# Side-chain swaps in a nanobody against an AraC-type protein

The starting design is a 120-residue nanobody modelled against an AraC-type DNA-binding protein from Lewinellaceae. Its CDR1, CDR2 and framework gather around a patch of acidic and hydrophobic side chains, while CDR3 reaches toward a basic region. Every structure and outcome here is computed, and none is measured.

Target: MQEQTLYIDDMVCYRCILVVEQLLKEAGWKILEIELGYVRAIPPTANISLQGLSDGLRKVGLRLRQDGHNLITQVKGIIIEYVYDDLATMDIPLSEIIVREVEMSYSYVSRHFSSSEQRTIEEFYQLHRIERAKRLLFQTNTNIKSVAQRLKYKSPGHFSASFRKLTGETPSDFRAKGNYKPQPIDKL

Starting nanobody: QVQLQESGGGLVQPGGSLRLSCAASGSIFEVNNAGWYRQTPGNQRELVATITKRRRTYYADSLKGRFTISRENAENTVYLQMNSLKPEDTAIYYCKYYITDANELGYDYWGQGTQVTVSS

In silico complex, binder last:
Amino acid sequence: MQEQTLYIDDMVCYRCILVVEQLLKEAGWKILEIELGYVRAIPPTANISLQGLSDGLRKVGLRLRQDGHNLITQVKGIIIEYVYDDLATMDIPLSEIIVREVEMSYSYVSRHFSSSEQRTIEEFYQLHRIERAKRLLFQTNTNIKSVAQRLKYKSPGHFSASFRKLTGETPSDFRAKGNYKPQPIDKL
Amino acid sequence: QVQLQESGGGLVQPGGSLRLSCAASGSIFEVNNAGWYRQTPGNQRELVATITKRRRTYYADSLKGRFTISRENAENTVYLQMNSLKPEDTAIYYCKYYITDANELGYDYWGQGTQVTVSS
């Protein structure tokens, strides 16, 4: 059987990877690679109907694209991966990764993202950086400087300002309260 | 502490191939991302390729299809396979590791560099 790439709309959280993996395995697919927004897999038969997989995905809030990939879903997945896999530590600007992966100009991608999402790529990126910051502050003993460094802020001051802008409180106050309730990555 | 040992550089003819390797040893809790950079005299170090801990790869545009990065996690080693080498690939190649500790602190480690020379 020849491999196929399946593009999946709204697949922008790591929990979604587990759900998609289970659905594909139950349908007899052999998974070669699975990432936010797509999966490469070998179908169990040469002419498998995708209707059953599509129906299963809809039950969990996901949508299968049959002839390509959803640009916005792909861009969201790139941003989330950039944040959670620490890609900023490797001197790759987010904009360069987006352009290379989607093979469209940044201005086209940026305009379509803003129109579709009612927020910019930069705003979406900052939301995820701050959500990751909350998780680091809540789940670890690392200090504020180290969180800022891990997430590649210019300084602890820039980090604290961004954190307060998006959450309403300083990183130190957030940690001291200890009442963090994690947001699902896909609902940001 | 962490030591990086690069190898595989040298002199090669145009169209030739080299395989660089970079082994990390010492007090290593968790290797995160790794990559290769290169530098010519008078220029800034430029990214060549990155591989994430989940083995997703990223390459600079100018290298399209000629270079392949890979990693062997059991030996904390990252590789750069360089094919179809050109004189403009002549540079010092550096590996970089981003390594995290048990407290989620991250640190950059750089190799000493290995010279790749493609004769003109």
């Amino acid at each position: 059987m020849q491999e196929q790439t399946l593009y999946i709309d709204d697949m922008v959280c790591y929990r979604c990877i587990l759900v998609v993996e289970q659905l594909l395995k139950e349908a007899g697919w052999k998974i070669l690679e699975i990432e936010l927004g797509y999966v490469r897999a070998i179908p169990p038969t040469a002419n498998i109907s995708l209707q059953g997989l599509s129906d299963g995905l809809r039950k969990v809030g996901l949508r299968l694209r049959q002839d390509g990939h959803n640009l916005i879903t792909q861009v969201k997945g790139i941003i989330i991966e950039y944040v959670y896999d620490d890609l900023a530590t490797m001197d790759i600007p987010l904009s360069e990764i987006i352009v290379r992966e989607v093979e469209m100009s940044y201005s086209y991608v940026s305009r379509h993202f803003s129109s579709s999402e009612q927020r910019t790529i930069e705003e979406f990126y900052q939301l995820h950086r701050i959500e990751r910051a909350k998780r680091l502050l809540f789940q670890t003993n690392t200090n504020i400087k180290s969180v800022a460094q891990r997430l590649k802020y210019k300084s602890p001051g820039h980090f604290s300002a961004s954190f307060r802008k998006l959450t309403g409180e300083t990183p130190s106050d957030f940690r001291a309260k200890g009442n963090y309730k994690p947001q699902p990555i896909d609902k940001l | 502490q962490v030591q990086l040992q690069e190898s595989g550089g040298g002199l090669v003819q145009p169209g030739g191939s080299l395989r660089l390797s970079c082994a990390a040893s010492g007090s290593i809790f968790e290797v995160n991302n790794a990559g290769w950079y290169r530098q010519t005299p008078g220029n800034q170090r430029e990214l060549v390729a990155t591989i994430t801990k989940r083995r997703r790869t990223y390459y600079a545009d100018s290298l399209k299809g000629r270079f392949t990065i890979s990693r062997e996690n059991a030996e904390n080693t990252v590789y750069l396979q360089m094919n179809s080498l050109k004189p403009e690939d002549t540079a010092i190649y550096y590996c970089k590791y981003y390594i995290t500790d048990a407290n989620e602190l991250g640190y950059d480690y750089w190799g000493q560099g290995t010279q790749v020379t493609v004769s003109s």

Numbering runs sequentially along each chain, without an antibody scheme. Each swap is made in the nanobody, and each mutant is compared with the baseline, the best design so far.

## Valine 56, serine 58, leucine 98 and arginine 103

What happens with valine in place of Arg56, serine in place of Tyr58, leucine in place of Tyr98 and arginine in place of Asn103? Arg56 pairs with target Glu81 and Glu101, Tyr58 covers target Ile92 and Ile97, Tyr98 meets target Asp86 and Thr89, and Asn103 grazes target Thr142.

The mutant is a far poorer predicted binder and has no reliable placement. Losing salt bridges and aromatic packing together may explain this.

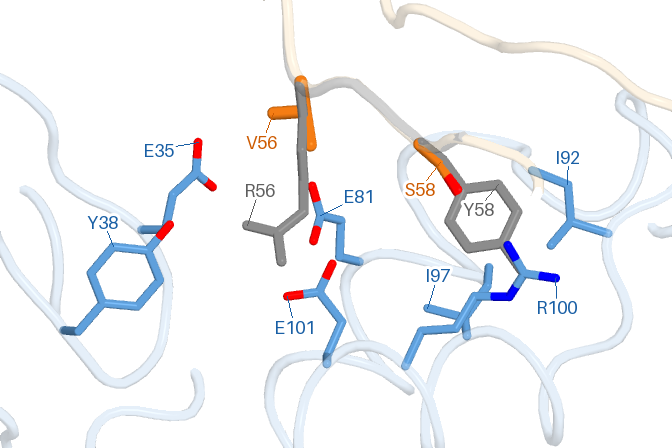
Valine 56 and serine 58, overlaid on the earlier pose near target Glu81, Ile92, Ile97 and Glu101, with old side chains gray, new ones orange and target residues blue. Throughout, dashed lines are the polar contacts of just the one model drawn; the discussion ignores those that don't recur across predictions.

## Proline 105

How does proline fare in place of Leu105, a CDR3 residue resting against target Ser146?

It comes out behind in the prediction. Proline still touches Ser146, but neighbouring Glu104 loses target Leu136, perhaps because the ring restricts the loop.

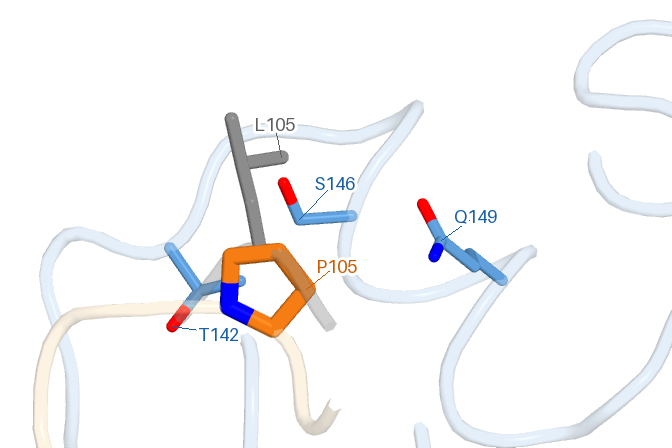
Proline in place of Leu105, near target Thr142, Ser146 and Gln149.

## Arginine 98

Tyr98 in CDR3 lies against target Asp86 and Thr89. What does arginine do in its place?

This mutant is inferior by the score. Arginine forms a salt bridge with Asp86 but sits close to target Arg150, and repulsion may outweigh the gain.

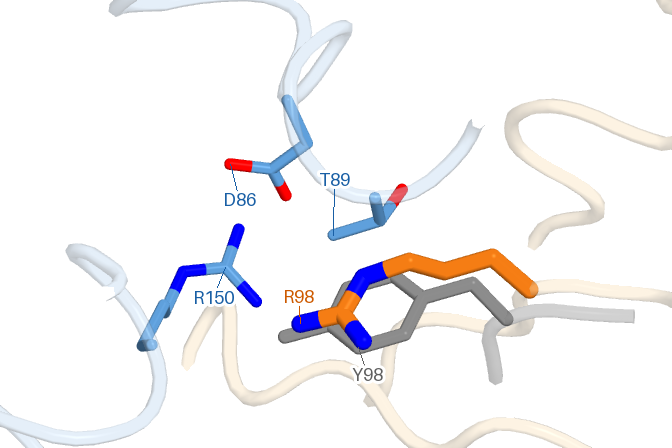
Arginine in place of Tyr98, with target Asp86, Thr89 and Arg150.

## Phenylalanine 33 and 58, threonine 98 and serine 105

Asn33 in CDR1 hydrogen-bonds to the backbone of target Asp85 and Asp86 and touches target Met90. What if phenylalanine stands in place of both Asn33 and Tyr58, threonine in place of Tyr98 and serine in place of Leu105, altering the contacts with target Ile92, Ile97, Thr89 and Ser146 too?

By the model, the mutant is far less likely to bind. Its pose is too uncertain to read, and no single swap can be blamed.

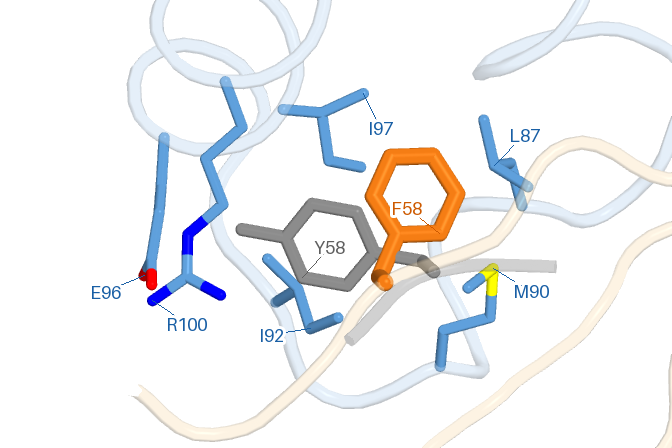
Phenylalanine in place of Tyr58, near target Met90, Ile92 and Ile97.

## Serine 58

What about serine alone in place of Tyr58, the CDR2 ring over target Ile92 and Ile97?

It falls far behind in the prediction, with no dependable pose. Serine is probably too small to cover the isoleucines, and this swap could by itself account for the first mutant's result.

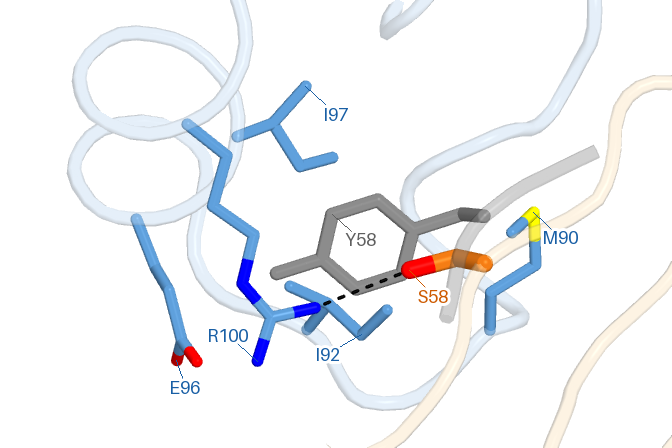
Serine in place of Tyr58, near target Ile92 and Ile97.

## Aspartate 33

How does aspartate serve in place of Asn33, which bonds to the target backbone at Asp85 and Asp86?

It makes a far poorer predicted binder, which the model cannot place convincingly. Aspartate lacks the amide's hydrogen-bond donor and brings negative charge beside two acids, both plausible costs.

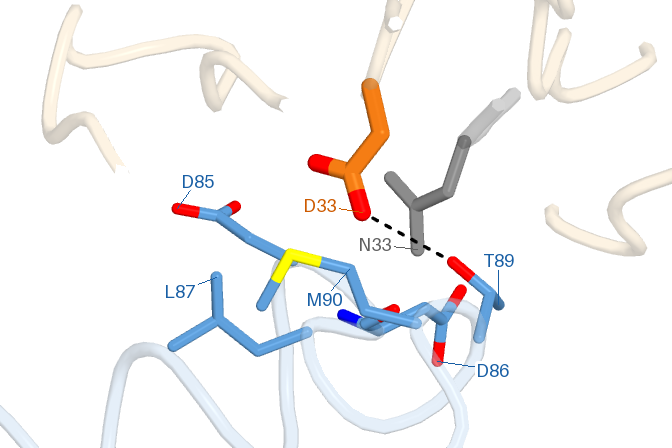
Aspartate in place of Asn33, near target Asp85, Asp86 and Met90.

## Arginine 58

What follows from arginine in place of Tyr58, on target Ile92 and Ile97?

The mutant is less likely to bind, by the model. Arginine keeps Ile97 and pairs with target Glu81 and Glu101, but leaves Ile92. The pose shifts, and framework Tyr37 loses target Asp91. Salt bridges seem an inadequate substitute for the ring.

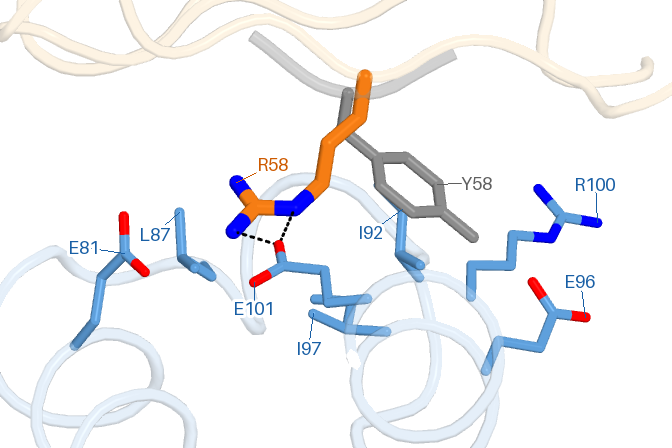
Arginine in place of Tyr58, with target Glu81, Ile92, Ile97 and Glu101.

## Glycine 33

And glycine in place of Asn33, removing the side chain that meets target Asp85, Asp86 and Met90?

By the score, it is inferior. Glycine makes no lasting contact, and the nanobody's Thr50 and Lys96 also lose packing, suggesting that this space needs filling.

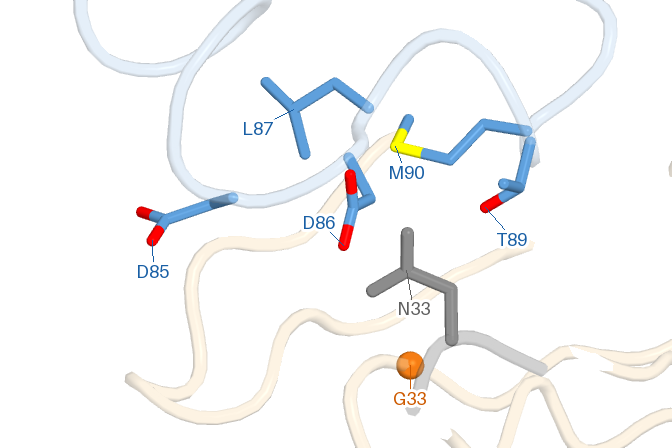
Glycine in place of Asn33, near target Asp85, Asp86 and Met90.

## Lysine 54

Arg54 in CDR2 forms salt bridges with target Glu35 and Asp85. What changes with lysine in its place?

The mutant comes out ahead in the prediction and becomes the baseline. Lysine gives up Glu35 but pairs with and lies against Asp85, while the backbone of Asn103 gains a hydrogen bond to target Thr142. These small changes do not clearly explain the gain.

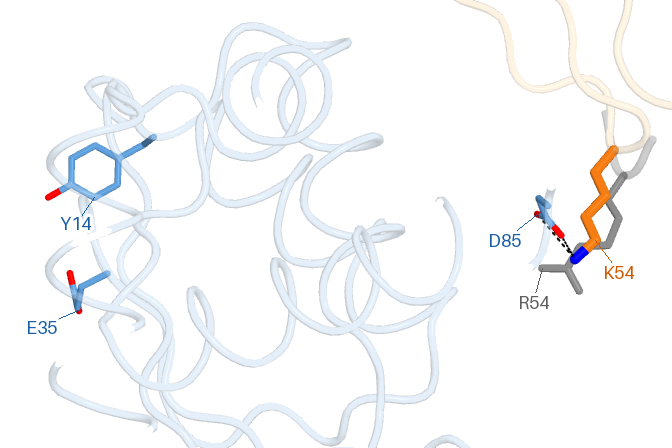
Lysine in place of Arg54, with target Glu35 and Asp85.

## Valine 56, phenylalanine 98, aspartate 103 and glutamine 108

What about valine in place of Arg56, phenylalanine in place of Tyr98, aspartate in place of Asn103 and glutamine in place of Asp108? The old residues respectively meet target Glu81 and Glu101; Asp86, Thr89 and Arg150; Thr142; and, faintly, Lys152.

Together they make a poorer predicted binder. Val56 and Asp103 hold no steady contact, and Gln108 only brushes Lys152. Phe98 touches Thr89 and Arg150 but lacks the hydroxyl that bonded to Arg150. Any of the lost polar contacts could contribute.

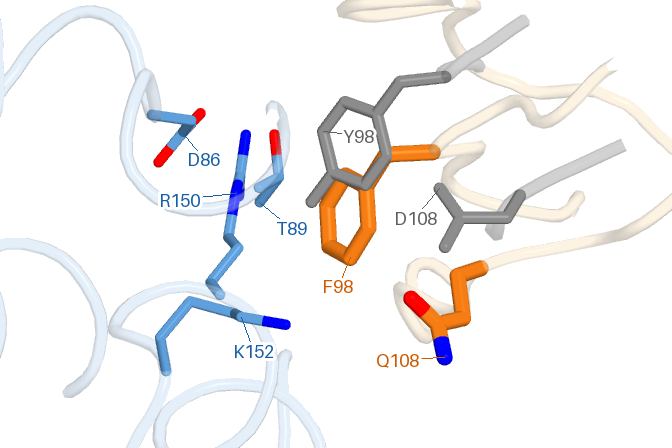
Phenylalanine 98 and glutamine 108, with target Asp86, Thr89, Arg150 and Lys152.

## Tyrosine 33

How does tyrosine fare in place of Asn33, beside target Asp85, Asp86 and Met90?

It is superior by the score and joins Lys54 in the baseline. The pose shifts, and the ring lies against target Leu87, Thr89 and Met90. Tyrosine also hydrogen-bonds to the Thr89 side chain and the backbone of Thr89 and Met90, while the nanobody's Asn32 takes over the Asp85 backbone. The site appears to reward a ring that can also hydrogen-bond.

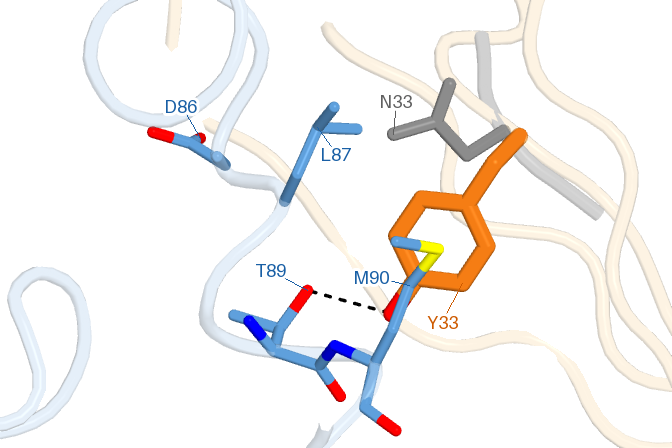
Tyrosine in place of Asn33, with the old binder overlaid on the new pose, near target Leu87, Thr89 and Met90.

## Aspartate 104

Glu104 in CDR3 now pairs with target Arg132 and Arg135. What does the shorter aspartate do in its place?

By the model, this mutant is much less likely to bind. Aspartate keeps Arg132 and trades Arg135 for target Arg150, while the nanobody's Gly106 loses its backbone bond to Arg150. The loop may be pulled out of position, though the contacts hardly explain so large a drop.

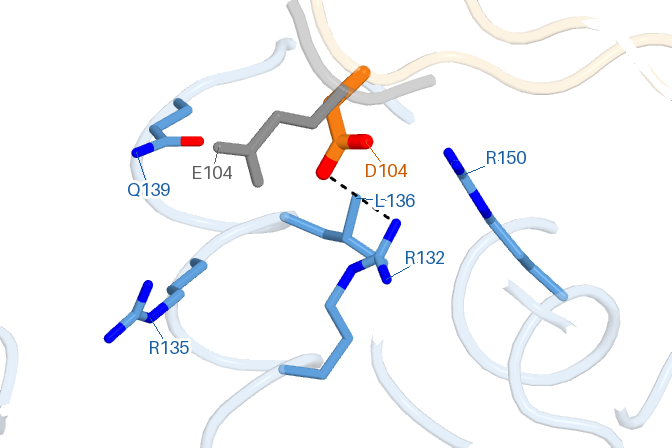
Aspartate in place of Glu104, with target Arg132, Arg135 and Arg150.

## Tryptophan 33

What about tryptophan in place of Tyr33, against target Leu87, Thr89 and Met90?

The two come out about level in the prediction, so tyrosine stays. Tryptophan covers the same residues and bonds to Thr89, though without the backbone hydrogen bonds. Either polar aromatic seems to suit the site.

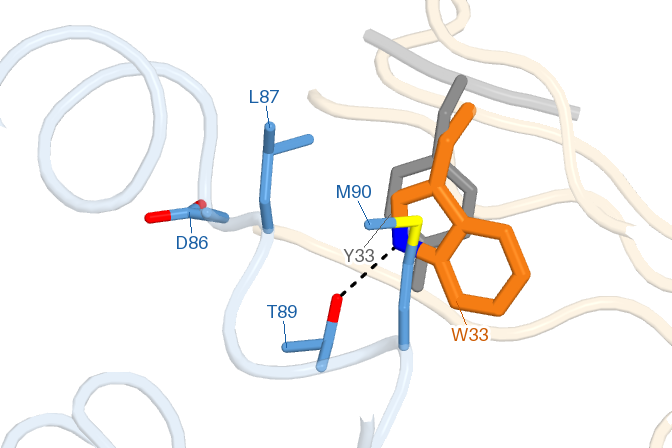
Tryptophan in place of Tyr33, with target Leu87, Thr89 and Met90.

## Alanine 33

What happens with alanine in place of Tyr33 on those same three target residues?

The mutant is far inferior by the score. Alanine reaches only Met90, the pose shifts, and the nanobody's Asn32 and Lys53 lose target Asp85. The ring probably helps position its neighbours.

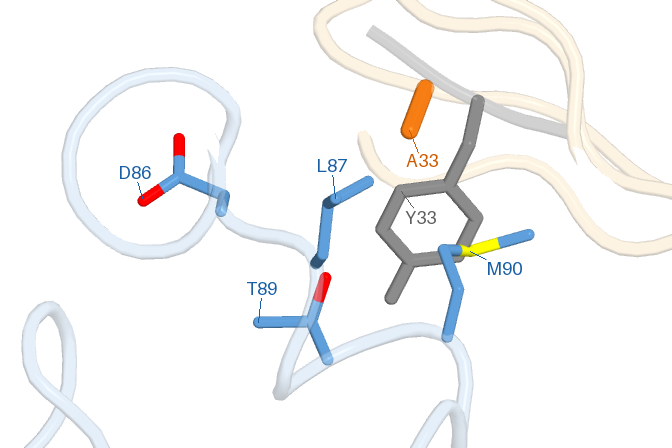
Alanine in place of Tyr33, near target Leu87, Thr89 and Met90.

## Arginine 33, phenylalanine 98, glycine 102 and isoleucine 105

What of arginine in place of Tyr33, phenylalanine in place of Tyr98, glycine in place of Ala102 and isoleucine in place of Leu105? Tyr33 holds target Thr89 and Met90, Tyr98 bonds to target Asp86 and Arg150, Ala102 has no steady partner, and Leu105 now touches target Thr140 and Arg150.

The combination lands far behind in the prediction, without a trustworthy pose. Losing the ring at 33 is a plausible cause, but the swaps cannot be separated.

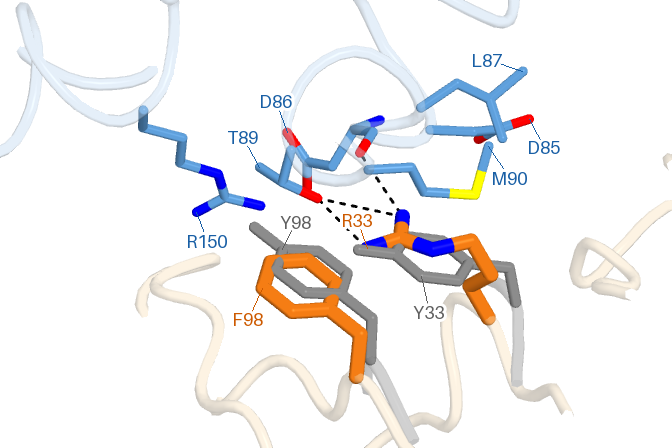
Arginine 33 and phenylalanine 98, near target Asp86, Thr89, Met90 and Arg150.

## Glycine 52

Thr52 in CDR2 rests on target Leu87. How does glycine do in its place?

It yields a much poorer predicted binder. The Leu87 contact disappears, and Tyr33 loses its bond to the target's Thr89 backbone and gains one to target Glu81. Threonine may brace the ring as well as cover the leucine.

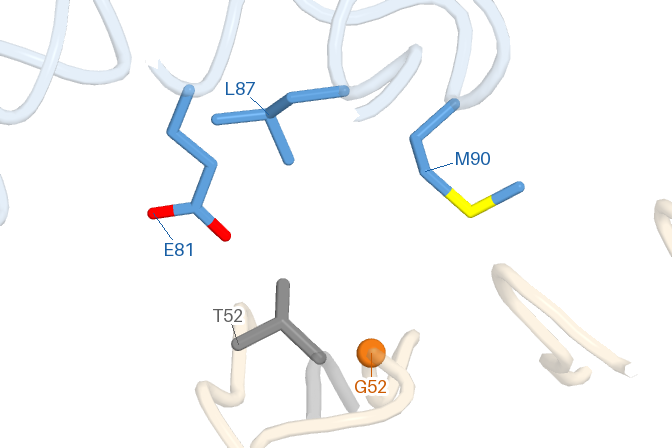
Glycine in place of Thr52, near target Glu81, Leu87 and Met90.

## Isoleucine 31, valine 50, histidine 98 and aspartate 104

What comes of isoleucine in place of Val31, valine in place of Thr50, histidine in place of Tyr98 and aspartate in place of Glu104? Val31 has no steady partner, Thr50 touches target Met90, Tyr98 meets target Asp86, Thr89 and Arg150, and Glu104 pairs with target Arg132 and Arg135.

This mutant is more likely to bind, by the model, and all four swaps enter the baseline. Ile31 has no steady contact, Val50 offers Met90 a wholly nonpolar surface, His98 hydrogen-bonds to Asp86 and Thr89, and Asp104 holds Arg132. No single swap earns the credit. Aspartate 104 alone was far inferior, so its effect seems to depend on the accompanying swaps.

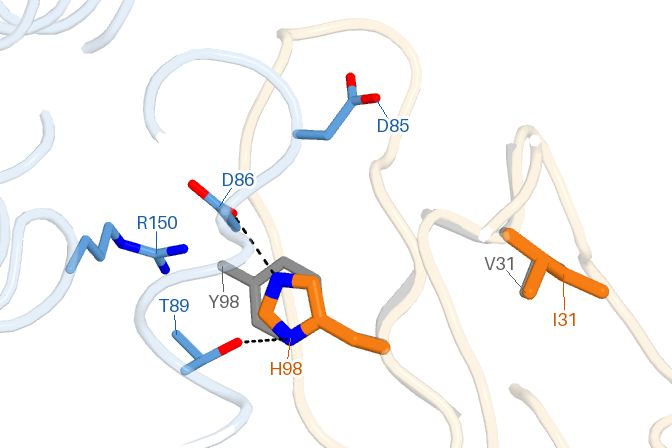
Histidine 98 and isoleucine 31, with target Asp85, Asp86, Thr89 and Arg150.

## What the target asks of a binder

The best design overall carries Ile31, Tyr33, Val50, Lys54, His98 and Asp104. It is a far better predicted binder than the start, with a confidently modelled interface.

Final nanobody: QVQLQESGGGLVQPGGSLRLSCAASGSIFEINYAGWYRQTPGNQRELVAVITKKRRTYYADSLKGRFTISRENAENTVYLQMNSLKPEDTAIYYCKYHITDANDLGYDYWGQGTQVTVSS

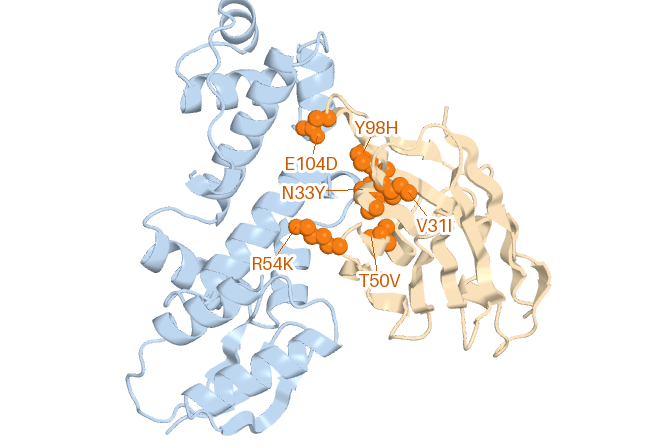
The final complex, with the target pale blue, the nanobody pale orange and side chains that differ from the start as orange spheres.

The predictions favor close coverage of the target's Leu87, Thr89, Met90, Ile92 and Ile97. On the nanobody, that means tyrosine or tryptophan at 33, tyrosine at 58 and a side chain such as threonine at 52, with Val50 and Leu47 adding hydrophobic contact.

Around this core, the favored design matches charges. Its Lys53 meets target Asp85, Arg56 meets target Glu81 and Glu101, and Asp61 meets target Arg100. Lysine is preferred to arginine at 54, although it ends with no steady contact. Position 98 suits a hydrogen-bonding ring beside target Asp86 and Thr89, and an acid at 104 pairs with target Arg132, its best length depending on context.

The predictions argue against small or acidic residues at 33, serine or arginine at 58, glycine at 52, arginine at 98 and proline at 105. At both 58 and 98, trading a well-packed ring for new salt bridges gives a poorer predicted binder.